# Mutating a minibinder against a Nitrososphaerota histidine kinase

Target, the histidine kinase or possibly one domain of it: MTTAIVIDDVDTVDVFCEYLDLKNIQVLGRGHNGKSAVELYEKYRPDVVFLDLMMPEYDGFYGLENIRKVNPDSKVVIITADLRDDTAKRLSDLKPNRVFIKPYDIDKITQLLEKI

Starting binder, 90 residues: MEDVELVLLSDKVRLVRRRRRRNKIIVIFEVPEGENASDYEVIVKDLETNKPLSESDVKRVEAMISPRFYFLLADSKKGRIKIIFERKKQ

Computed backbone of the complex, before any changes:
Amino acid sequence: MTTAIVIDDVDTVDVFCEYLDLKNIQVLGRGHNGKSAVELYEKYRPDVVFLDLMMPEYDGFYGLENIRKVNPDSKVVIITADLRDDTAKRLSDLKPNRVFIKPYDIDKITQLLEKI
Amino acid sequence: MEDVELVLLSDKVRLVRRRRRRNKIIVIFEVPEGENASDYEVIVKDLETNKPLSESDVKRVEAMISPRFYFLLADSKKGRIKIIFERKKQ
């Protein structure tokens, strides 16, 4: 069973996690900023991280960068509404495994998870 | 203590998930294979008064879209609601 952690706002996380449960993905933890993302990764070492970029104080860039310091082979999927050019450049440097722009077709998430 | 009571007015759209989380109830509906969720409108009303509900009571989750699924959040304190799936008129 594929394992995940999900980091985003509360309502989004709750709905996304119910969808993942329908698809037999085990959610090991839920977080709401980049610092909690790193803490959850260290604790659970999930198969995949779903991470939003736009979060106060500790954003998703912080989360991605520090998760990769914990495990360079970590699988991190970015899901974000942030379309600014600066975001694209920062992501090209950090090289997440996949980026989805909100609103996104959630069925593509299941297709991605079949390859992990 | 009162849960959201759901009445589905569609013979083809299926309730696949109803889950309480904190002060919300998460509701996921599935459209039949071969159809598209975008072909349907979702109307949410108070079951007793038949009046429309606001986004503070029930809302769609806009971050996620699917041709097969609708995602709704309902306030767990709202008494009874009616959810109607209707094909969009041409």

The target site combined a helical face, Asp11 to Lys23, with the Lys102–Asp105 loop and helical Ile106 and Asp107. Acidic residues bordered hydrophobic Val15, Phe16, Tyr19 and Leu22. All structures were modelled, and binding effects were predicted from them rather than measured.

## Round 1: R17E/R21D/A63S/P67Q

In the starting baseline, binder Arg17 formed salt bridges with target Glu18 and Asp21, and Arg21 touched target Asp14. Binder Ala63 met target Lys102 and the Tyr104 backbone, while Pro67 grazed target Asp105 and Asp107. Predicted binding worsened greatly. The variant had no reliable placement, plausibly because its new carboxylates faced an acidic helix.

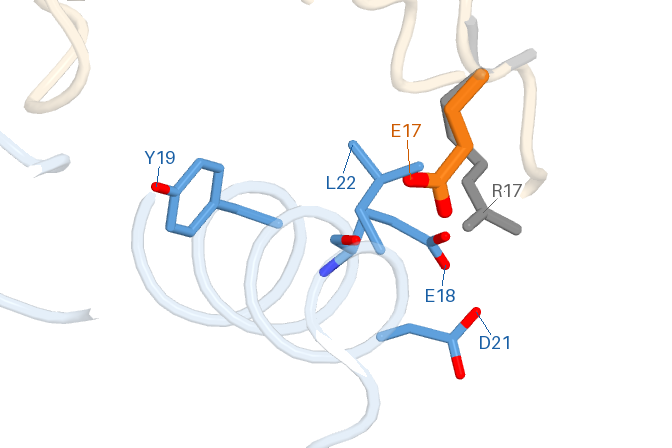
R17E overlaid on the earlier pose (old side chain gray, new orange), with target Glu18, Tyr19, Asp21 and Leu22 in blue. Throughout, dashed lines are the polar contacts of just the one model drawn; the text follows the consensus of the predictions, so the two can differ.

## Round 2: R22Q/F69E/L73M

Binder Phe69 rested against target Tyr19, and Leu73 against target Asp11 and Val15; binder Arg22 had no steady partner. With these mutations, predicted affinity fell sharply. The pose was uncertain, though replacing an aromatic contact with a charge may have contributed.

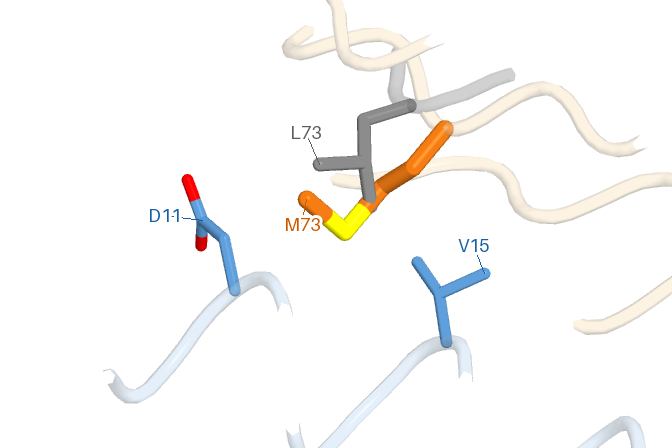
L73M overlaid on the earlier pose, with target Asp11 and Val15.

## Round 3: R17L

This mutation removed the charge pairing the binder's second strand with target Glu18 and Asp21. So edited, the binder was expected to bind far less strongly. No dependable pose emerged, but leucine's inability to form salt bridges offered a likely reason.

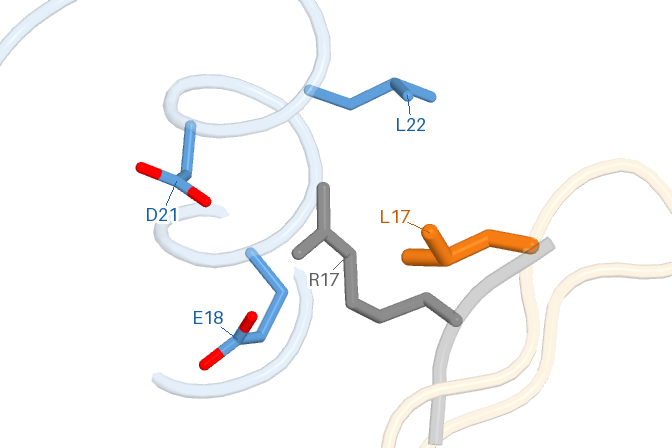
R17L with target Glu18, Asp21 and Leu22.

## Round 4: R19L/R22I/I26N

Binder Arg19 paired with target Glu18, Ile26 covered target Asp14, Val15 and Glu18, and binder Arg22 was unengaged. The change badly hurt predicted binding. New contacts were unresolved; losing either the salt bridge or the nonpolar cover could have mattered.

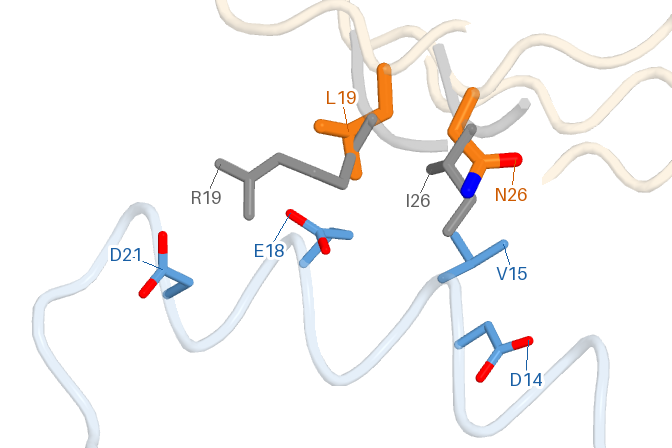
I26N and R19L overlaid on the earlier pose, with target Asp14, Val15, Glu18 and Asp21.

## Round 5: I28L

Ile28, on the binder's third strand, lay against target Glu18. The computed result was a loss relative to the baseline, with no trustworthy pose. Since leucine is similar in size and hydrophobicity, isoleucine's branching may have suited this strand better.

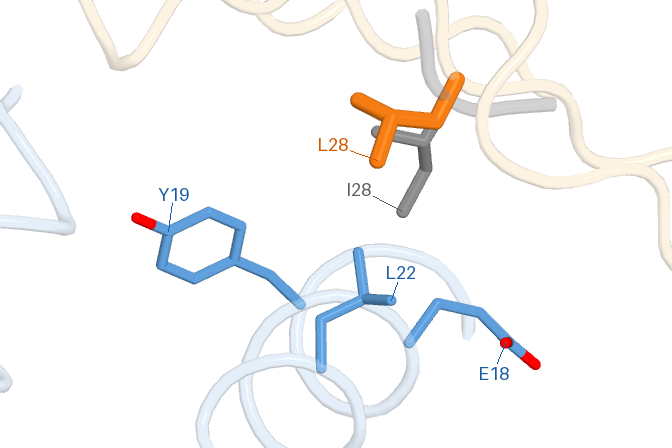
I28L with target Glu18, Tyr19 and Leu22.

## Round 6: R22H/E62Y/R68Q/L73V

Binder Leu73 contacted target Asp11 and Val15, and Glu62 brushed target Pro103; the binder's loop arginines 22 and 68 lacked steady contacts. The set worsened modelled binding. Placement was unclear, although the shorter valine might have reached the helix less well.

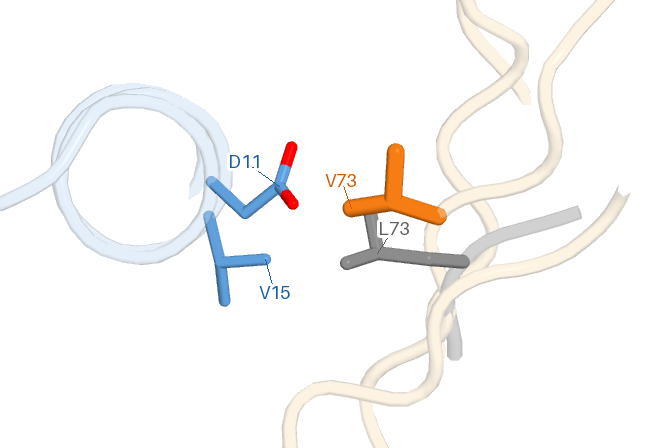
L73V with target Asp11 and Val15.

## Round 7: K24R/I26T/F71L

Binder Lys24 skimmed target Asp11, Ile26 met target Asp14, Val15 and Glu18, and Phe71 touched target Val15, Tyr19 and Ile106. With these mutations, predicted affinity dropped steeply. The geometry was uncertain, but smaller side chains around target Val15 could have loosened the hydrophobic packing.

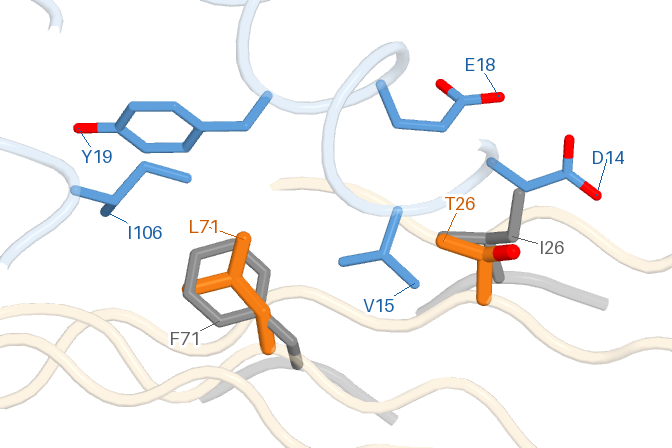
F71L and I26T with target Asp14, Val15, Glu18, Tyr19 and Ile106.

## Round 8: R17H

Histidine replaced the binder arginine bridging target Glu18 and Asp21. This variant was predicted to bind much less strongly and could not be placed reliably. Histidine is shorter and mostly neutral, so this result, like leucine's, suggested a need for a long, positive side chain.

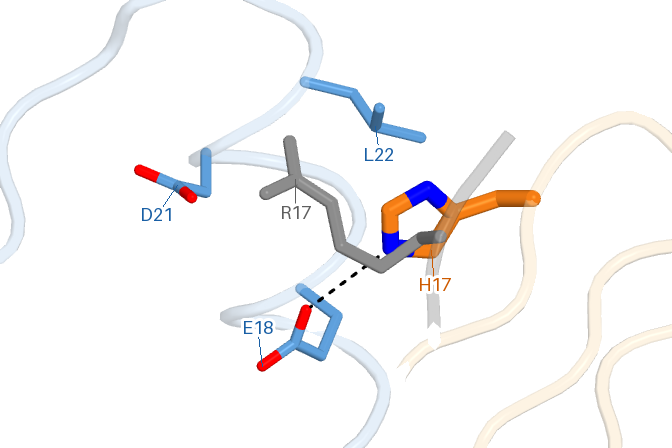
R17H with target Glu18, Asp21 and Leu22.

## Round 9: R21E

Binder Arg21 touched target Asp14 but also sat near the like charge of target Arg30. The charge reversal severely hurt predicted binding and left the pose unsettled. Repulsion from target Asp14 and Glu18 probably outweighed any relief near Arg30.

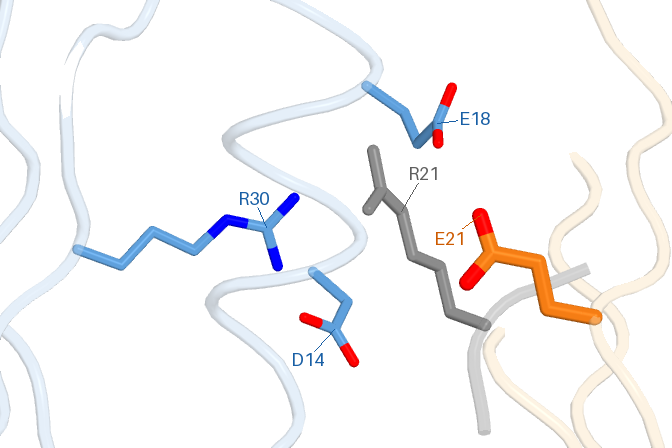
R21E with target Asp14, Glu18 and Arg30.

## Round 10: R22K/I26V/E62L/L73F

Binder Ile26 and Leu73 both contacted target Val15, Glu62 grazed target Pro103, and binder Arg22 had no regular partner. The prediction was a large loss against the baseline. Without a credible pose, a disturbed fit around target Val15 remained only a guess.

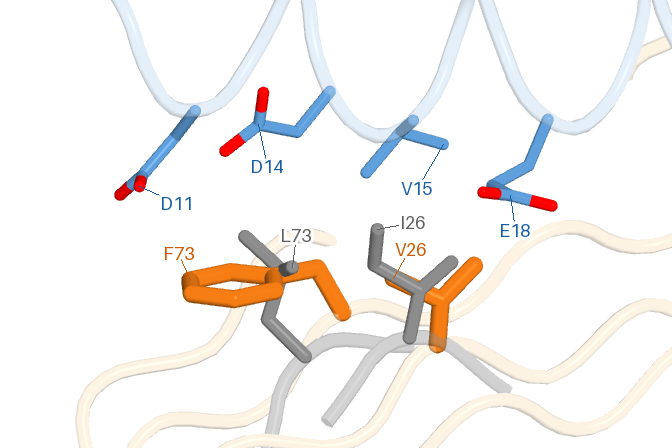
I26V and L73F overlaid on the earlier pose, with target Asp11, Asp14, Val15 and Glu18.

## Round 11: A63E

Ala63, in a binder loop, touched target Lys102 and shared a backbone hydrogen bond with target Tyr104. The mutation greatly improved predicted binding and became the baseline.

Glu63 kept those contacts and added a salt bridge to Lys102. Nearby, binder Val61, Met64 and Ile65 gained contacts with target Thr12, Tyr19 and Pro103, respectively. Pairing with a positive residue on this largely acidic site probably seated the whole loop better.

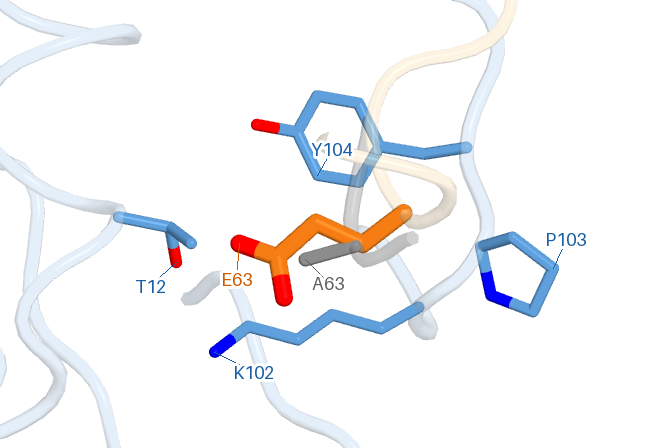
A63E with target Thr12, Lys102, Pro103 and Tyr104.

## Round 12: K59R/E63F/L73Y

Binder Lys59 and Glu63 formed salt bridges with target Asp11 and Lys102, respectively, while Leu73 touched target Asp11, Thr12 and Val15. With these mutations, computed affinity fell sharply, and no clear pose remained. Losing the Lys102 pairing was a plausible cause, as was added bulk at binder position 73.

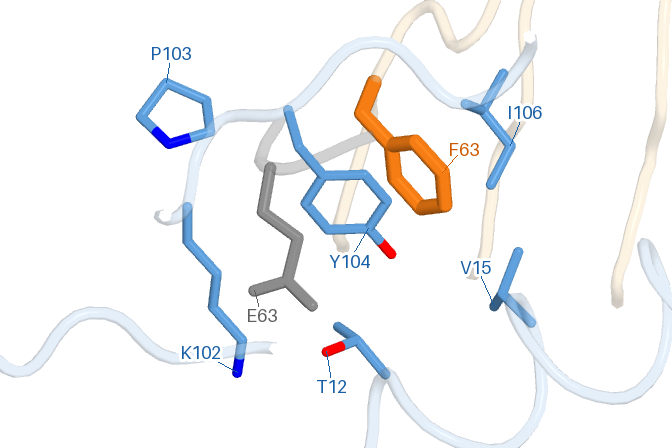
E63F overlaid on the earlier pose, with target Thr12, Val15, Lys102, Pro103, Tyr104 and Ile106.

## Round 13: I28L/I65V/F71R

Binder Ile28 met target Glu18, and Phe71 met target Val15 and Tyr19. Binder Ile65 lay along target Pro103 and Tyr104, with backbone hydrogen bonds to Tyr104 and Ile106. The edited binder was expected to bind far more weakly. Its contacts were unresolved; arginine probably suited the hydrophobic patch poorly, and I28L had already been unfavorable alone.

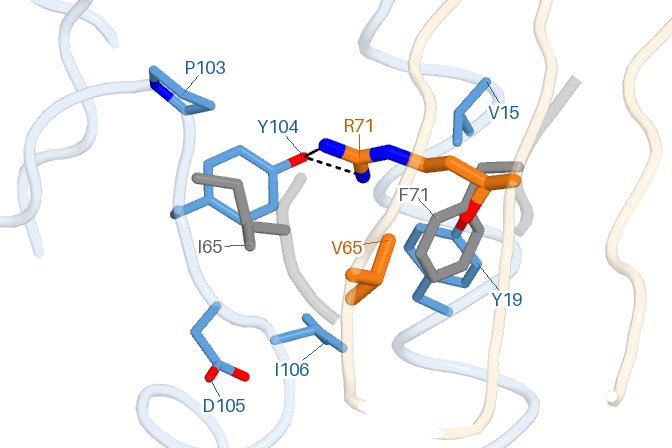
I65V and F71R with target Val15, Tyr19 and Pro103 through Ile106.

## Round 14: F69Y

Phe69, on the binder's sixth strand, now touched target Tyr19 and Leu22. The change was roughly neutral for predicted binding and was not adopted in this round. Tyrosine preserved the ring contacts and hydrogen-bonded to target Lys23, perhaps gaining little because water competes for such bonds.

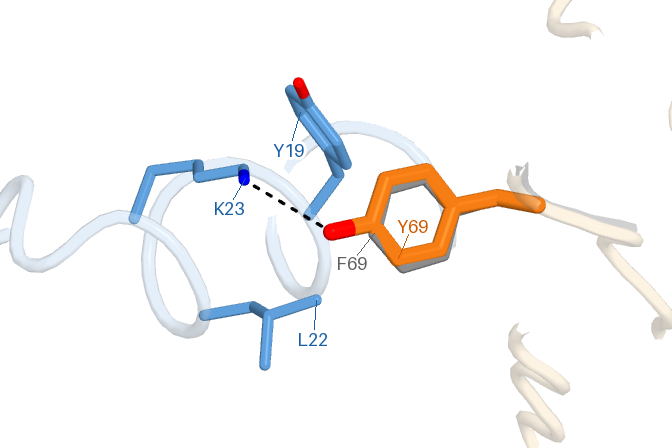
F69Y with target Tyr19, Leu22 and Lys23.

## Round 15: L6V/I25V/V42A

Binder Leu6, Ile25 and Val42, on the first, third and fourth strands, made no lasting target contact. The computed result was a gain, and this variant became the baseline. The smaller residues also stayed off the target, though binder Val16 regained its starting contact with target Leu22. The contacts did not clearly explain the gain; the strands may have shifted subtly.

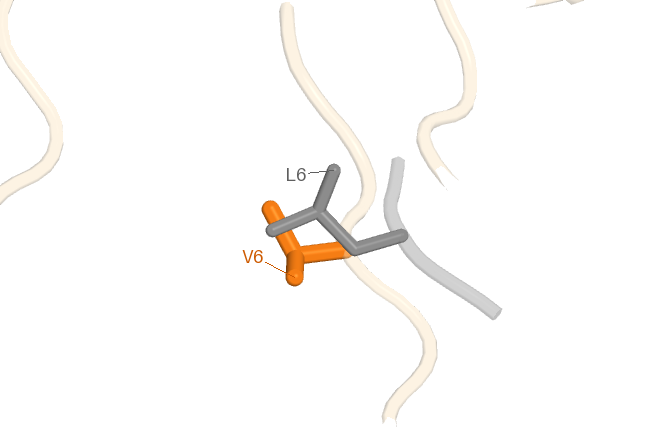
L6V, with no target residue near enough to draw.

## Round 16: V61M

Binder loop residue Val61 sat against target Thr12 and Val15. Methionine left predicted binding about the same and was not retained. It touched only Val15. Binder Arg22 gained a salt bridge to target Asp14, while binder Met64 and Leu73 lost target Tyr19 and Thr12, respectively. These shifts may have cancelled out.

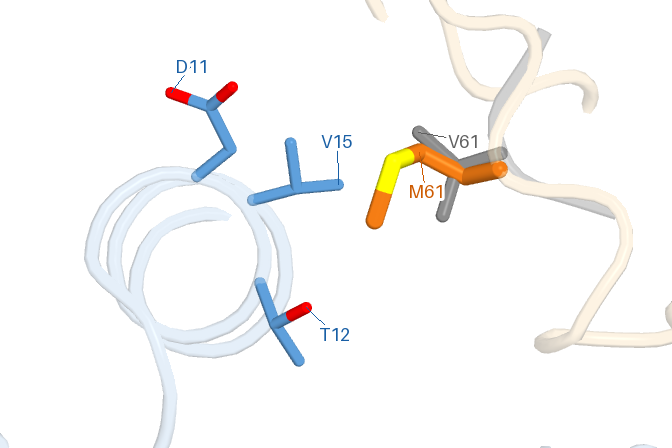
V61M with target Asp11, Thr12 and Val15.

## Round 17: P32D/K59R/F69Y/K89P

Binder Lys59 paired with target Asp11, and Phe69 touched target Tyr19 and Leu22; binder loop residues Pro32 and Lys89 had no steady contacts. With these mutations, predicted affinity rose, and all were kept.

Arg59 preserved the salt bridge, Tyr69 again bonded to target Lys23, and binder Glu63 gained a hydrogen bond to target Thr12. Binder Asp32 and Pro89 remained unengaged. F69Y had been neutral alone, so the gain may have depended on the other mutations or on the combination.

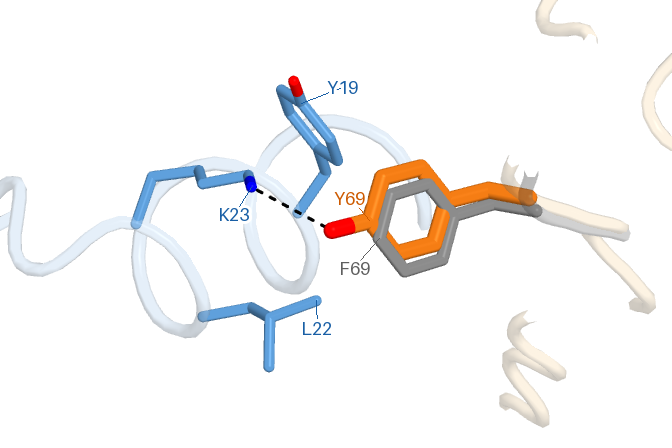
F69Y with target Tyr19, Leu22 and Lys23.

## The resulting design and what the target favors

The best design carried L6V/I25V/P32D/V42A/K59R/A63E/F69Y/K89P. Its interface was modelled with confidence, and its predicted binding was far better than at the start.

Final sequence: MEDVEVVLLSDKVRLVRRRRRRNKVIVIFEVDEGENASDYEAIVKDLETNKPLSESDVRRVEEMISPRYYFLLADSKKGRIKIIFERKPQ

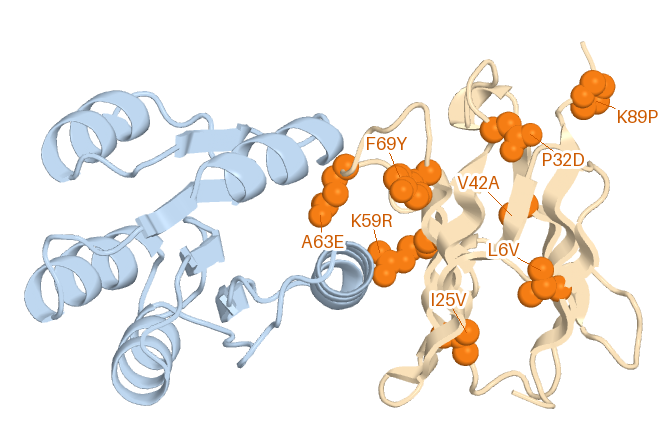
The final complex, with the target pale blue, the binder pale orange and side chains differing from the start as orange spheres.

The predictions favored long, positive side chains facing the acidic helix. Binder Arg17, Arg19 and Arg21 gathered around target Glu18 and Asp21, while binder Arg22 and Arg59 paired with target Asp14 and Asp11. Near target Lys102, they favored glutamate at binder position 63, the only isolated gain, although its salt bridge was absent from the final model, where it bonded to target Thr12.

The favored designs also kept backbone hydrogen bonds from binder positions 63 and 65 to the target's Tyr104–Ile106 stretch. Nonpolar binder Ile26, Val61, Met64, Phe71 and Leu73 surrounded target Val15, and either phenylalanine or tyrosine at binder position 69 covered target Tyr19.

On the binder, the predictions argued against removing Arg17's charge, reversing Arg21's, or exchanging Ile28 for leucine. Less certainly, because the mutations came in groups, they disfavored charges at 69 or 71, smaller or polar residues at 26, and replacing Leu73.